The target is the beta subunit of citrate lyase, a bacterial enzyme that splits citrate into acetate and oxaloacetate; the chain studied here may be only one domain of it. The binder is a nanobody, a single antibody domain that reaches its target through three loops, CDR1, CDR2 and CDR3. Residues in both chains are numbered sequentially from the first one shown.

Target sequence: MVKAGIDVIRLPKVETAEMMTELVNLVEEAEKEFGREVGSTRVMAAIESALGVVNAYGIASSTDRMMGIALSAEDYTTDMKTHRYPDGAELQYARNAILHAARAAGVSAFDTVFTNMDDPDGFYRETEYIHQLGFDGKSLVNPRQIEMVNSVFEPTEKEIVNAQT

Starting nanobody sequence: QVQLVESGGRLVQTGGSLRLSCAASGDTFLIFEMGWFRQAPGKEREFVAAIRTILGRIYYADSVAGRFTISRDNAKNTVALQMNSLKPEDTAIYYCAAELMGVIDDEYKYWGQGTQVTVSS

Predicted starting complex, target first:
């Protein structure tokens, strides 16, 4: 990734700031090896456990290379001994904890994938909900989801007109 | 992209030992975790062991704990599975798999073609 001009590396299953520090050490070595500017590669942390959620601020603030932190809900709900439900009550704490940690650290917050491909209305509602909370984006599993995510996270025609006036 | 090549599978007697190797090539810097899975005829593929590249955490399935040892040679991008005290129920095709660090992907996406291990009575 650093070799091929990759700008962002996403580390899965992050539970501690130490994991991010170790990643950054590896990235710095790769930048030197491939002749890239040291510090030019950004990183993201995917949080998918109770421990990762509890440590979210330490993770989010662990390095100047941090672009953002993301919730990965499928493994998170397994770790919490629960399931995904349509109303998302099982994710309420994790979403808010990750959002607050990201805002406090000055980085982006990304919401989890939506895996039910047969429920586009559910995908739209969840995407609107996390946009209302203040998330910067949402992870995707399917290219068809790209248009929906972009429609929610772009200014509406009314918002654009009001900002111009 | 990563390519994985397993080697070392063969016929061994019950109670014997065998060492499998998996060589990774391509974007090996991006490997987050390498693991071994196995599939016996008529059975679903099952997890055997894994090792992470960050902080070196190791995981074993209960069925192999204490008998199998996973290790990684960072210099060669090679993962090995030392299998001791082999039993007939360890007979399977053994697959090496890798999960990469990436923009979105956090599942095992790269798999070798497998190596056959047969444990005779």
């Amino acid at each position: 990734m650093v070799k091929a001009g990759i700008d962002v590396i996403r580390l899965p299953k992050v539970e501690t700031a130490e994991m991010m520090t170790e990643l950054v050490n590896l990235v710095e070595e790769a930048e030197k090896e491939f002749g890239r500017e040291v510090g030019s590669t950004r990183v993201m942390a995917a949080i998918e456990s109770a421990l990762g959620v509890v440590n979210a601020y330490g993770i989010a603030s662990s390095t100047d290379r941090m672009m953002g932190i993301a919730l990965s809900a499928e493994d998170y709900t397994t770790d919490m001994k629960t399931h995904r439900y349509p109303d998302g009550a099982e994710l309420q704490y994790a979403r808010n904890a990750i959002l607050h940690a990201a805002r406090a650290a000055g980085v982006s917050a990304f919401d989890t994938v939506f895996t039910n491909m047969d429920d586009p209305d559910g995908f739209y509602r969840e995407t609107e909900y996390i946009h209302q909370l203040g998330f910067d984006g949402k992870s995707l599993v399917n290219p068809r989801q790209i248009e929906m995510v972009n429609s929610v996270f772009e200014p509406t025609e009314k918002e654009i007109v009001n900002a111009q006036t | 992209q990563v390519q994985l090549v397993e080697s070392g599978g063969r016929l061994v007697q019950t109670g014997g030992s065998l060492r499998l190797s998996c060589a990774a090539s391509g974007d090996t810097f991006l490997i987050f975790e390498m693991g071994w899975f196995r599939q016996a005829p008529g059975k679903e593929r099952e997890f055997v062991a894994a090792i992470r590249t960050i902080l070196g955490r190791i995981y074993y399935a209960d069925s192999v704990a204490g008998r199998f040892t996973i290790s990684r040679d960072n210099a060669k991008n090679t993962v090995a599975l030392q299998m001791n005290s082999l039993k007939p129920e360890d007979t399977a095709i053994y697959y090496c798999a890798a999960e990469l660090m990436g923009v979105i992907d956090d599942e095992y996406k790269y798999w070798g073609q497998g190596t056959q291990v047969t444990v005779s009575s």

The site is a greasy patch with a charged rim. On the target, Ile9 and Leu11 lie in a strand, Met19, Leu23, Leu26 and Ala30 in helices, and Lys13 and Glu15 in a nearby loop. In the starting design, CDR1 places Phe29, Leu30 and Phe32 on this patch. CDR2 adds Ile54 and Leu55 against the Met19 helix, plus Arg57, which forms a salt bridge with target Glu15. CDR3 adds Met101 over Ile9, Leu11 and Leu23, while Gly102 pairs backbone to backbone with target Arg10.

Every structure and every verdict below is computed; none has been tested at the bench. "The reference" always means the best design so far.

## Val103→Ser

Q: Is it correct to say that the Val103→Ser mutant, a CDR3 swap, outperforms the reference in predicted binding?

A: Incorrect; its predicted performance is on par, and the reference stays as it is. Val103 makes only slight contact with target Arg10. Ser103 forms a hydrogen bond to Arg10, but through its backbone, which every amino acid has. The likely reason for the tie is that the side chain at this position does little at the interface.

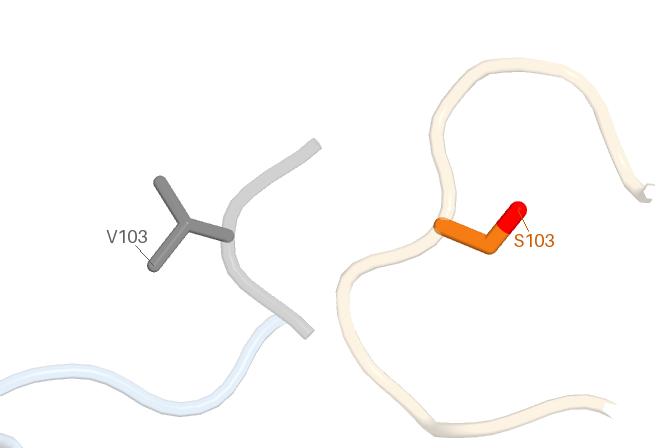
Val103→Ser with the old binder laid onto the new pose, the old side chain gray and the new one orange; the target's residues would be blue, but none is close enough to be drawn. In every panel, a dashed line is a polar contact in that particular model; only those that persist from model to model count as bonds in the text.

## Arg52→Glu

Q: State how the Arg52→Glu swap, in CDR2, alters the modelled interaction between binder and target.

A: It leaves the predicted interaction about as strong as before, so the reference is kept. Neither Arg52 nor Glu52 does more than graze target Lys13. The pose shifts a little: Arg57 now bonds to the backbone of Lys13 and touches Met19, while Asp106 moves away from the like charge of target Glu48. With so little contact at position 52 itself, a small effect is plausible.

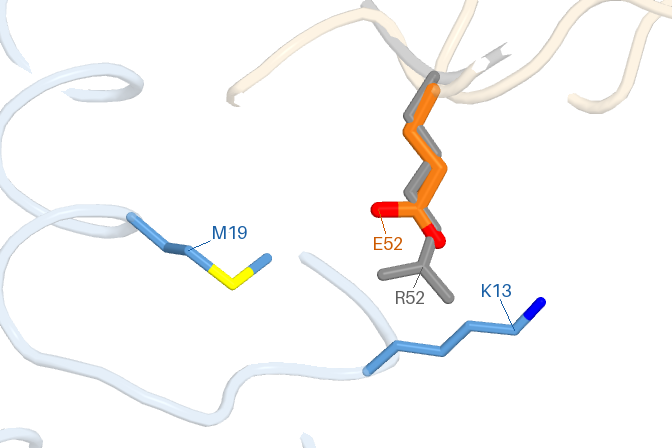
Arg52→Glu, with target residues Lys13 and Met19.

## Phe32→Met

Q: Tag the Phe32→Met mutant, changed in CDR1, with one of: better, worse, tie.

A: Worse, and by a large margin in the prediction; the reference stands. Phe32 lies against target Leu11, Pro12 and Lys13. With Met32 the model no longer settles on a trustworthy pose, so no new contacts can be read. Methionine is greasy too, but it lacks the flat aromatic ring, and that loss may be what matters.

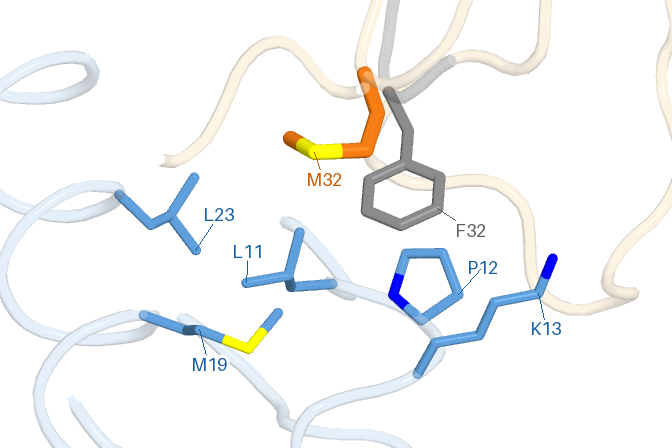
Phe32→Met, with target residues Leu11, Pro12, Lys13, Met19 and Leu23.

## Phe29→Tyr/Val103→Ser/Ile104→Leu

Q: Report the expected binding outcome of Phe29→Tyr/Val103→Ser/Ile104→Leu, one CDR1 swap and two in CDR3, relative to the reference.

A: Likely improved relative to the reference; all three swaps are carried forward. Phe29 touches target Val2, Ile9, Leu26, Val27 and Ala30, whereas Tyr29 settles on Leu26, Ala30 and Phe34. Ile104 only brushes Arg10 and Leu140, while Leu104 rests firmly on Arg10. Ser103 still has little contact, and alone it made no clear difference. The gain therefore probably involves position 29, position 104 or both, but this mutant cannot separate them.

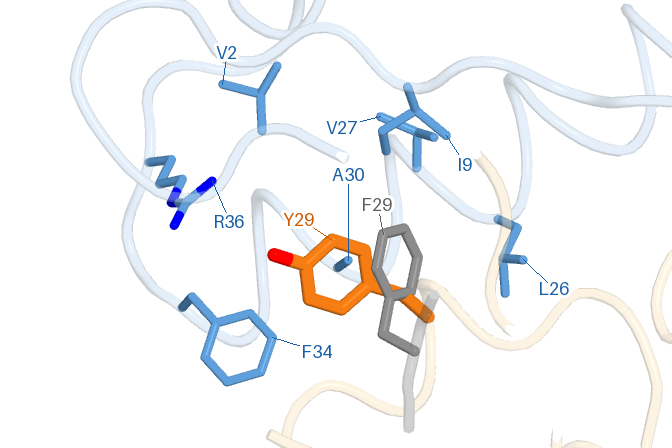
Phe29→Tyr, with target residues Val2, Ile9, Leu26, Val27, Ala30, Phe34 and Arg36.

## Arg52→Glu, on the new reference

Q: Is the interaction with the target likely to be reinforced by Arg52→Glu, now that the reference has changed?

A: No, it is likely undermined, and the reference is unchanged. In this reference Arg52 lies along target Lys13; Glu52 barely reaches it. Leu55 also loses Glu22, and Asp106 loses its salt bridge with Lys13, although Arg57 gains a bond to the Lys13 backbone. The same swap was a tie when Arg52 had little contact to lose, so the lost contacts around Lys13 are a reasonable explanation.

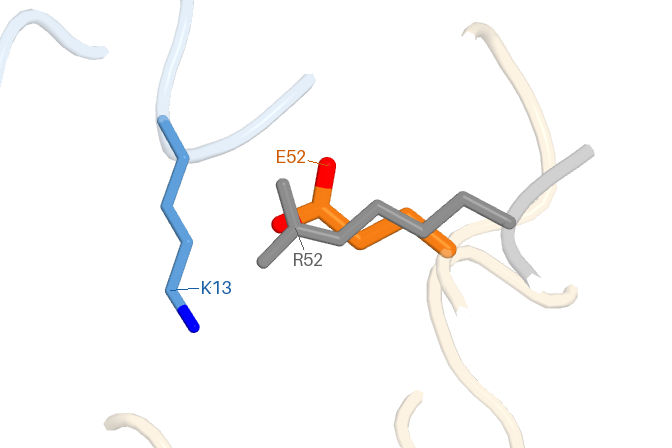
Arg52→Glu in the new reference, with target residue Lys13.

## Met101→Gln/Asp106→Val/Lys109→His

Q: Tell me if Met101→Gln/Asp106→Val/Lys109→His, all in CDR3, compromises predicted binding.

A: Yes, binding is predicted to be badly compromised, and the reference stays. Met101 sits on target Ile9, Leu11 and Leu23; Asp106 pairs with Lys13, though near the like charges of Glu48 and Asp75; Lys109 touches Thr165. The mutant yields no reliable pose. Putting polar glutamine on a greasy patch and removing the charge that faces Lys13 are both plausible harms, but the three swaps are not separated.

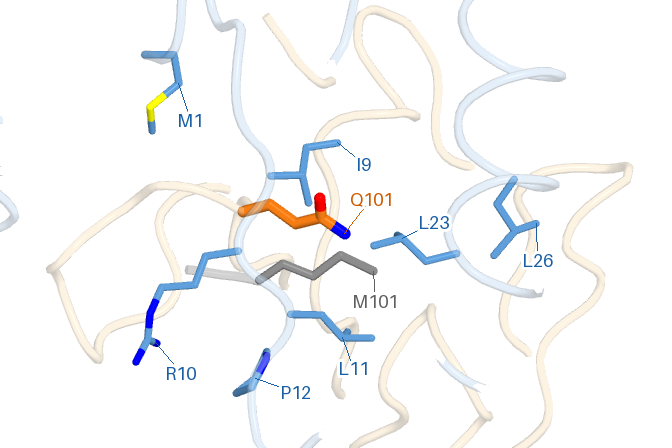
Met101→Gln, with target residues Met1, Ile9, Arg10, Leu11, Pro12, Leu23 and Leu26.

## Leu30→Phe

Q: Is it correct to say that the Leu30→Phe mutant, a CDR1 swap, outperforms the reference in predicted binding?

A: Incorrect; it is predicted to underperform, and the reference is kept. Leu30 covers target Met1 and Ile9. Phe30 keeps both and adds Val2, while Tyr29 picks up Glu33 and Leu100 picks up Met1. On paper that is more contact, not less, so the contacts do not explain the drop.

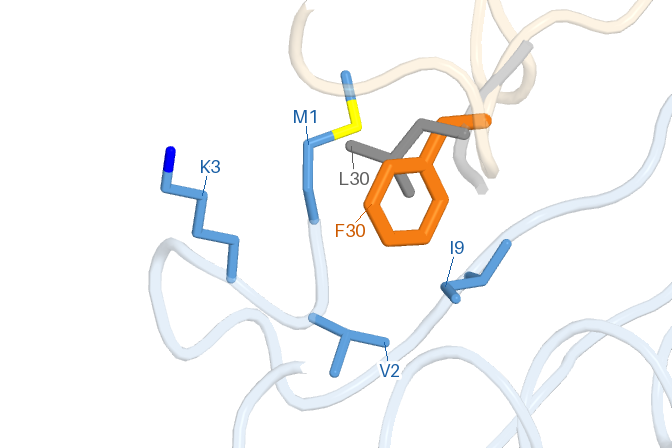
Leu30→Phe, with target residues Met1, Val2, Lys3 and Ile9.

## Leu30→Tyr

Q: State how the Leu30→Tyr swap alters the modelled interaction between binder and target.

A: The interaction is predicted to be diminished, so the reference does not move. Tyr30 keeps Ile9 but loses Met1, and Tyr29 again gains contact with target Glu33, including a hydrogen bond. The lost Met1 contact may contribute, but phenylalanine kept that contact and also scored worse, so it cannot be the whole story for this position.

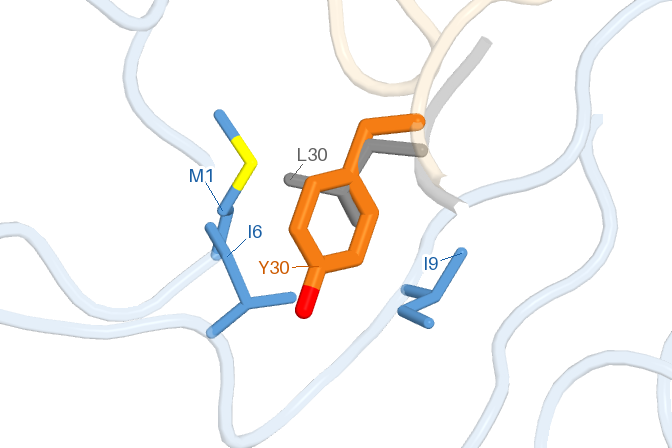
Leu30→Tyr, with target residues Met1, Ile6 and Ile9.

## Phe32→Tyr

Q: Tag the Phe32→Tyr mutant, again in CDR1, with one of: better, worse, tie.

A: Worse, by prediction; the reference keeps Phe32. Tyr32 touches the same three target residues as before, Leu11, Pro12 and Lys13. The ring is retained and the only addition is a polar hydroxyl, which finds no hydrogen bond in the model. A likely reading is that this group is unwelcome in a mostly greasy contact.

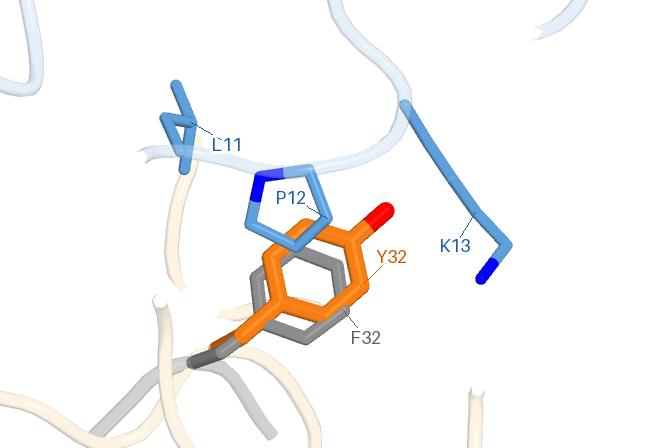
Phe32→Tyr, with target residues Leu11, Pro12 and Lys13.

## Arg57→His

Q: Report the expected binding outcome of Arg57→His, in CDR2, relative to the reference.

A: Likely comparable to the reference, which is retained. Arg57 forms a salt bridge with target Glu15; His57 has no lasting contact with the target, and Leu30 loses Met1 as well. Since the ranking hardly moves, this salt bridge probably adds little to the predicted binding.

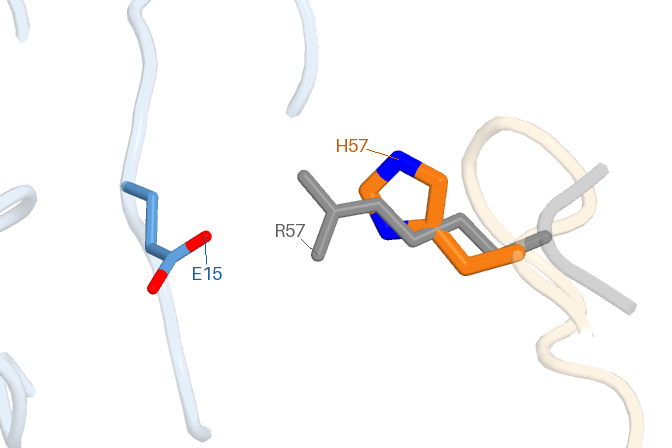
Arg57→His, with target residue Glu15.

## Gly102→Asn

Q: Is the interaction with the target likely to be reinforced by Gly102→Asn, in CDR3?

A: Yes, it is likely reinforced, and Asn102 joins the reference. Gly102 has no side chain and offers only its backbone pairing with target Arg10. Asn102 keeps that pairing, while its side chain bonds to the backbone of Val8 and Arg10 and rests on Ile9. As a single swap, it can be credited with the predicted gain, and the added polar side chain is the likely source.

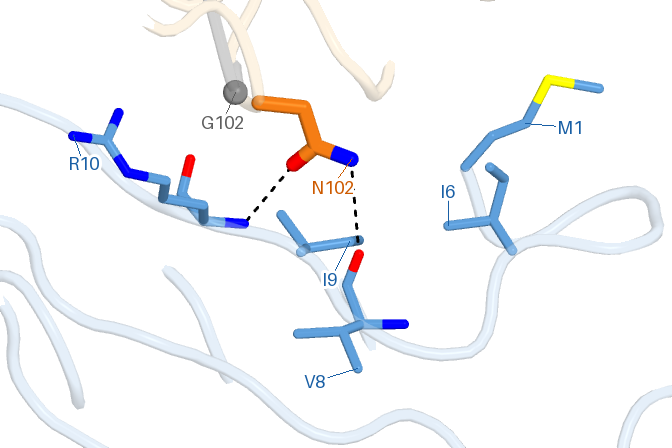
Gly102→Asn, with target residues Met1, Ile6, Val8, Ile9 and Arg10.

## Ile54→Tyr

Q: Tell me if Ile54→Tyr, in CDR2, compromises predicted binding.

A: Yes, binding is predicted to be severely compromised; the reference keeps Ile54. That residue nestles among target Leu11, Met19, Glu22 and Leu23. With Tyr54 the model finds no pose it can trust. Tyrosine is larger and more polar than isoleucine, so it is probably poorly accommodated here.

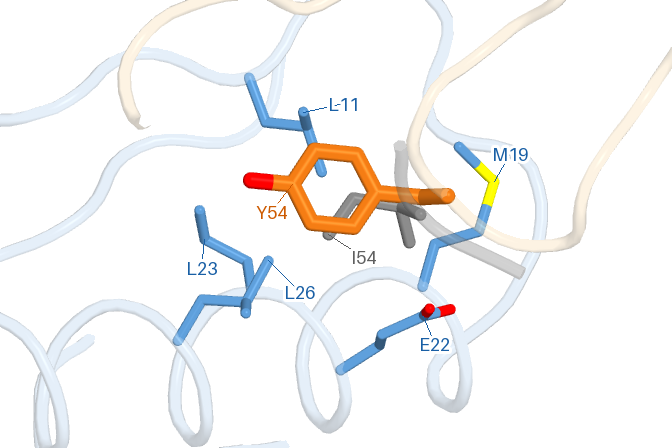
Ile54→Tyr, with target residues Leu11, Met19, Glu22, Leu23 and Leu26.

## Asp27→Glu/Tyr29→Asn/Leu55→Tyr

Q: Is it correct to say that the Asp27→Glu/Tyr29→Asn/Leu55→Tyr mutant, with two CDR1 swaps and one in CDR2, outperforms the reference in predicted binding?

A: Incorrect; it is predicted to underperform by a wide margin, and the reference holds. Asp27 touches Met1, and Glu27 has no steady contact. Tyr29 spans Met1, Val2, Ala30 and Phe34 and bonds to the backbone of Val2 and Lys3; Asn29 keeps only Met1. Tyr55 retains Glu18 and Met19 and gains a backbone hydrogen bond to Glu22. Elsewhere Leu30 loses Ile9 and Ile54 loses Leu23. Shrinking the ring at position 29 is a plausible cause, but the shares of the three swaps remain unknown.

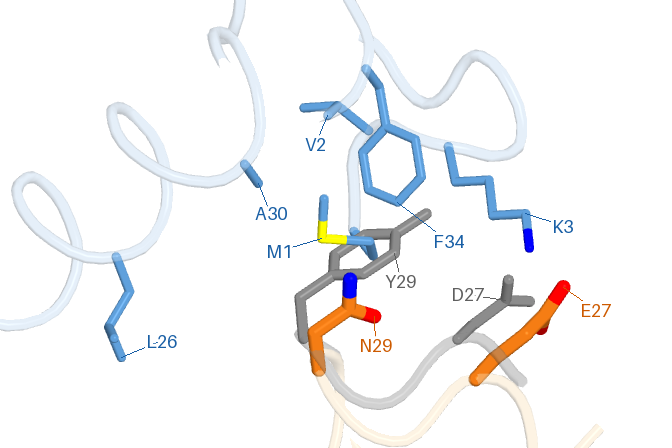
Tyr29→Asn and Asp27→Glu, with target residues Met1, Val2, Lys3, Leu26, Ala30 and Phe34.

## Phe32→Ile

Q: State how the Phe32→Ile swap, in CDR1, alters the modelled interaction between binder and target.

A: The interaction is predicted to be greatly diminished, and Phe32 remains in the reference. Its contacts with target Leu11, Pro12 and Lys13 have no readable replacement, because the model offers no dependable pose. Isoleucine, like methionine, is greasy but not aromatic, which supports the inference that a ring is needed here.

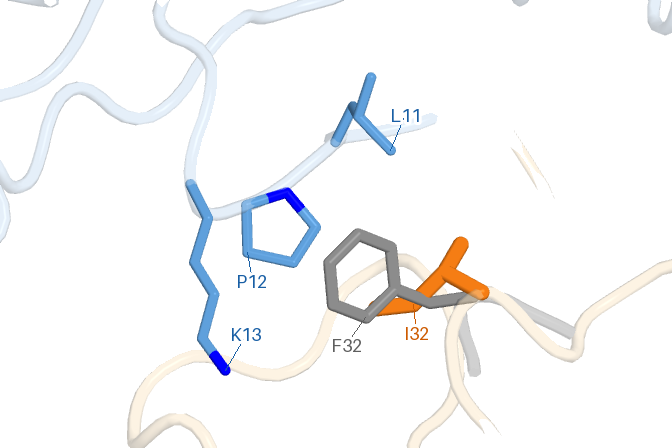
Phe32→Ile, with target residues Leu11, Pro12 and Lys13.

## Tyr29→Arg/Leu55→Arg/Met101→Phe

Q: Tag the Tyr29→Arg/Leu55→Arg/Met101→Phe mutant, with one swap in each loop, with one of: better, worse, tie.

A: Worse, and far worse in the prediction; nothing is carried forward. Tyr29 covers Met1, Val2, Ala30 and Phe34, Leu55 covers Glu18, Met19 and Glu22, and Met101 covers Ile9, Leu11, Pro12 and Leu23. No convincing pose remains after the swaps. Placing two positive charges where uncharged side chains sat on partly greasy surface is a likely problem, though the effect of Phe101 cannot be isolated.

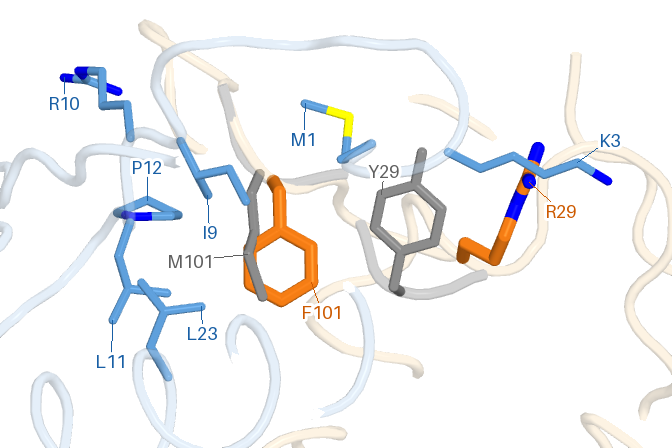
Met101→Phe and Tyr29→Arg, with target residues Met1, Lys3, Ile9, Arg10, Leu11, Pro12 and Leu23.

## Tyr29→Leu/Asn102→Tyr/Leu104→Gln

Q: Report the expected binding outcome of Tyr29→Leu/Asn102→Tyr/Leu104→Gln, one CDR1 swap and two in CDR3, relative to the reference.

A: Likely impaired relative to the reference, and heavily so; the reference stays. Leu29 touches Ile9 and Leu26 but loses the hydrogen bonds Tyr29 made to the target backbone. Tyr102 still bonds to the backbone of Val8 but loses its hydrogen bonds with Arg10. Gln104 stays on Arg10, while Leu30 and Met101 both lose Ile9. Fewer hydrogen bonds may explain part of the fall, without showing which swap matters most.

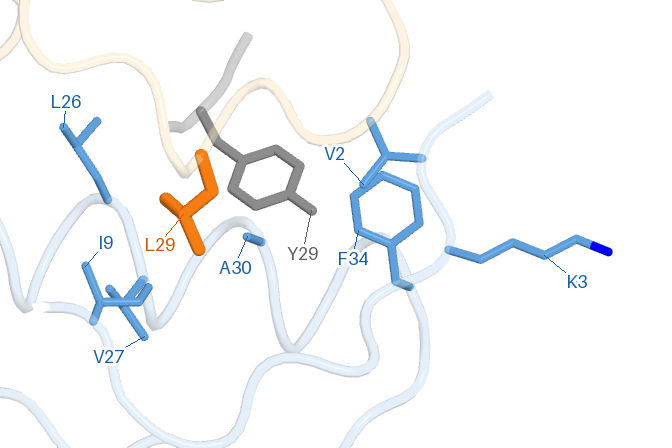
Tyr29→Leu, with target residues Val2, Lys3, Ile9, Leu26, Val27, Ala30 and Phe34.

## Leu30→Trp

Q: Is the interaction with the target likely to be reinforced by Leu30→Trp, in CDR1?

A: No, it is likely left as is, and the reference keeps Leu30. Trp30 spreads over Met1, Val2, Ile9, Leu26, Val27 and Ala30, far more than leucine covers, and Tyr29 gains bonds to the backbone of Leu26 and Ala30. Why this brings no predicted gain is not clear from the contacts.

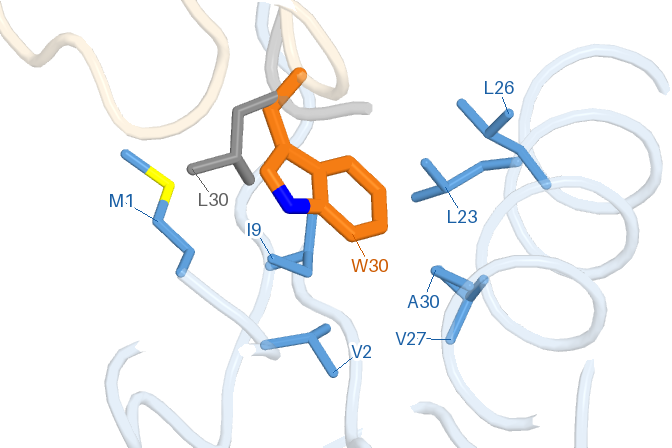
Leu30→Trp, with target residues Met1, Val2, Ile9, Leu23, Leu26, Val27 and Ala30.

## Asp27→Met/Ile58→Thr/Lys109→Asp

Q: Tell me if Asp27→Met/Ile58→Thr/Lys109→Asp, with one swap in each loop, compromises predicted binding.

A: It doesn't; it is predicted to strengthen it, and all three swaps enter the reference. Asp27 touches Met1, while Met27 moves onto Lys3. Positions 58 and 109 have no steady contact with the target before or after, and Asn102 loses its backbone pairing with Arg10. The contacts do not account for the gain, and it cannot be assigned to any one swap.

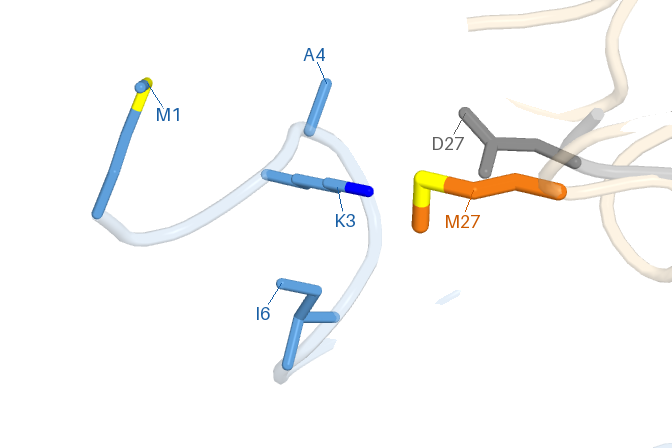
Asp27→Met, with target residues Met1, Lys3, Ala4 and Ile6.

## The overall best

This last mutant is the best design overall, predicted to be far better than the start. It carries Met27, Tyr29, Thr58, Asn102, Ser103, Leu104 and Asp109.

Final nanobody sequence: QVQLVESGGRLVQTGGSLRLSCAASGMTYLIFEMGWFRQAPGKEREFVAAIRTILGRTYYADSVAGRFTISRDNAKNTVALQMNSLKPEDTAIYYCAAELMNSLDDEYDYWGQGTQVTVSS

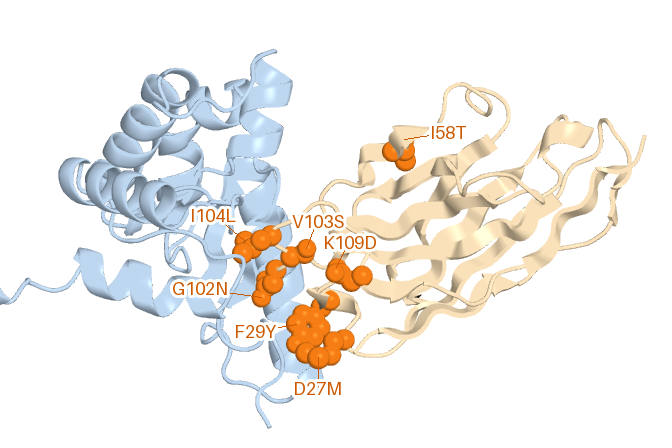
The whole final complex, target pale blue and binder pale orange, with the side chains that differ from the start as orange spheres.

## What this target wants from a binder

Q: Which positions carry the interface, and what does each need?

A: The predictions favor a greasy core. Position 32 wants phenylalanine: tyrosine is worse, and methionine and isoleucine far worse. Position 54 favors isoleucine over tyrosine. Leu55 and Met101 also look worth keeping, though they were changed only in groups that failed. At position 30, leucine suffices; phenylalanine and tyrosine are worse, and tryptophan only ties.

Around that core, the clearest single gain is Asn102, whose side chain reaches the target's backbone. Tyr29 and Leu104 arrived in a mutant that improved, and their replacements appeared only in mutants that failed, so the support for them is real but shared. Arg52 is best kept where it lies along Lys13. Asp106 faces the same lysine, but its own value is untested.

Q: What is tolerated, and what should be avoided?

A: Position 103 accepts serine, and position 57 accepts histidine despite the lost salt bridge. Met27, Thr58 and Asp109 are favored only as a set. The predictions advise against removing the ring at position 32, adding bulk at position 54, or assuming that more contact means better binding: position 30 shows otherwise. Polar or charged swaps on the greasy patch also look risky, though most were tried in combination.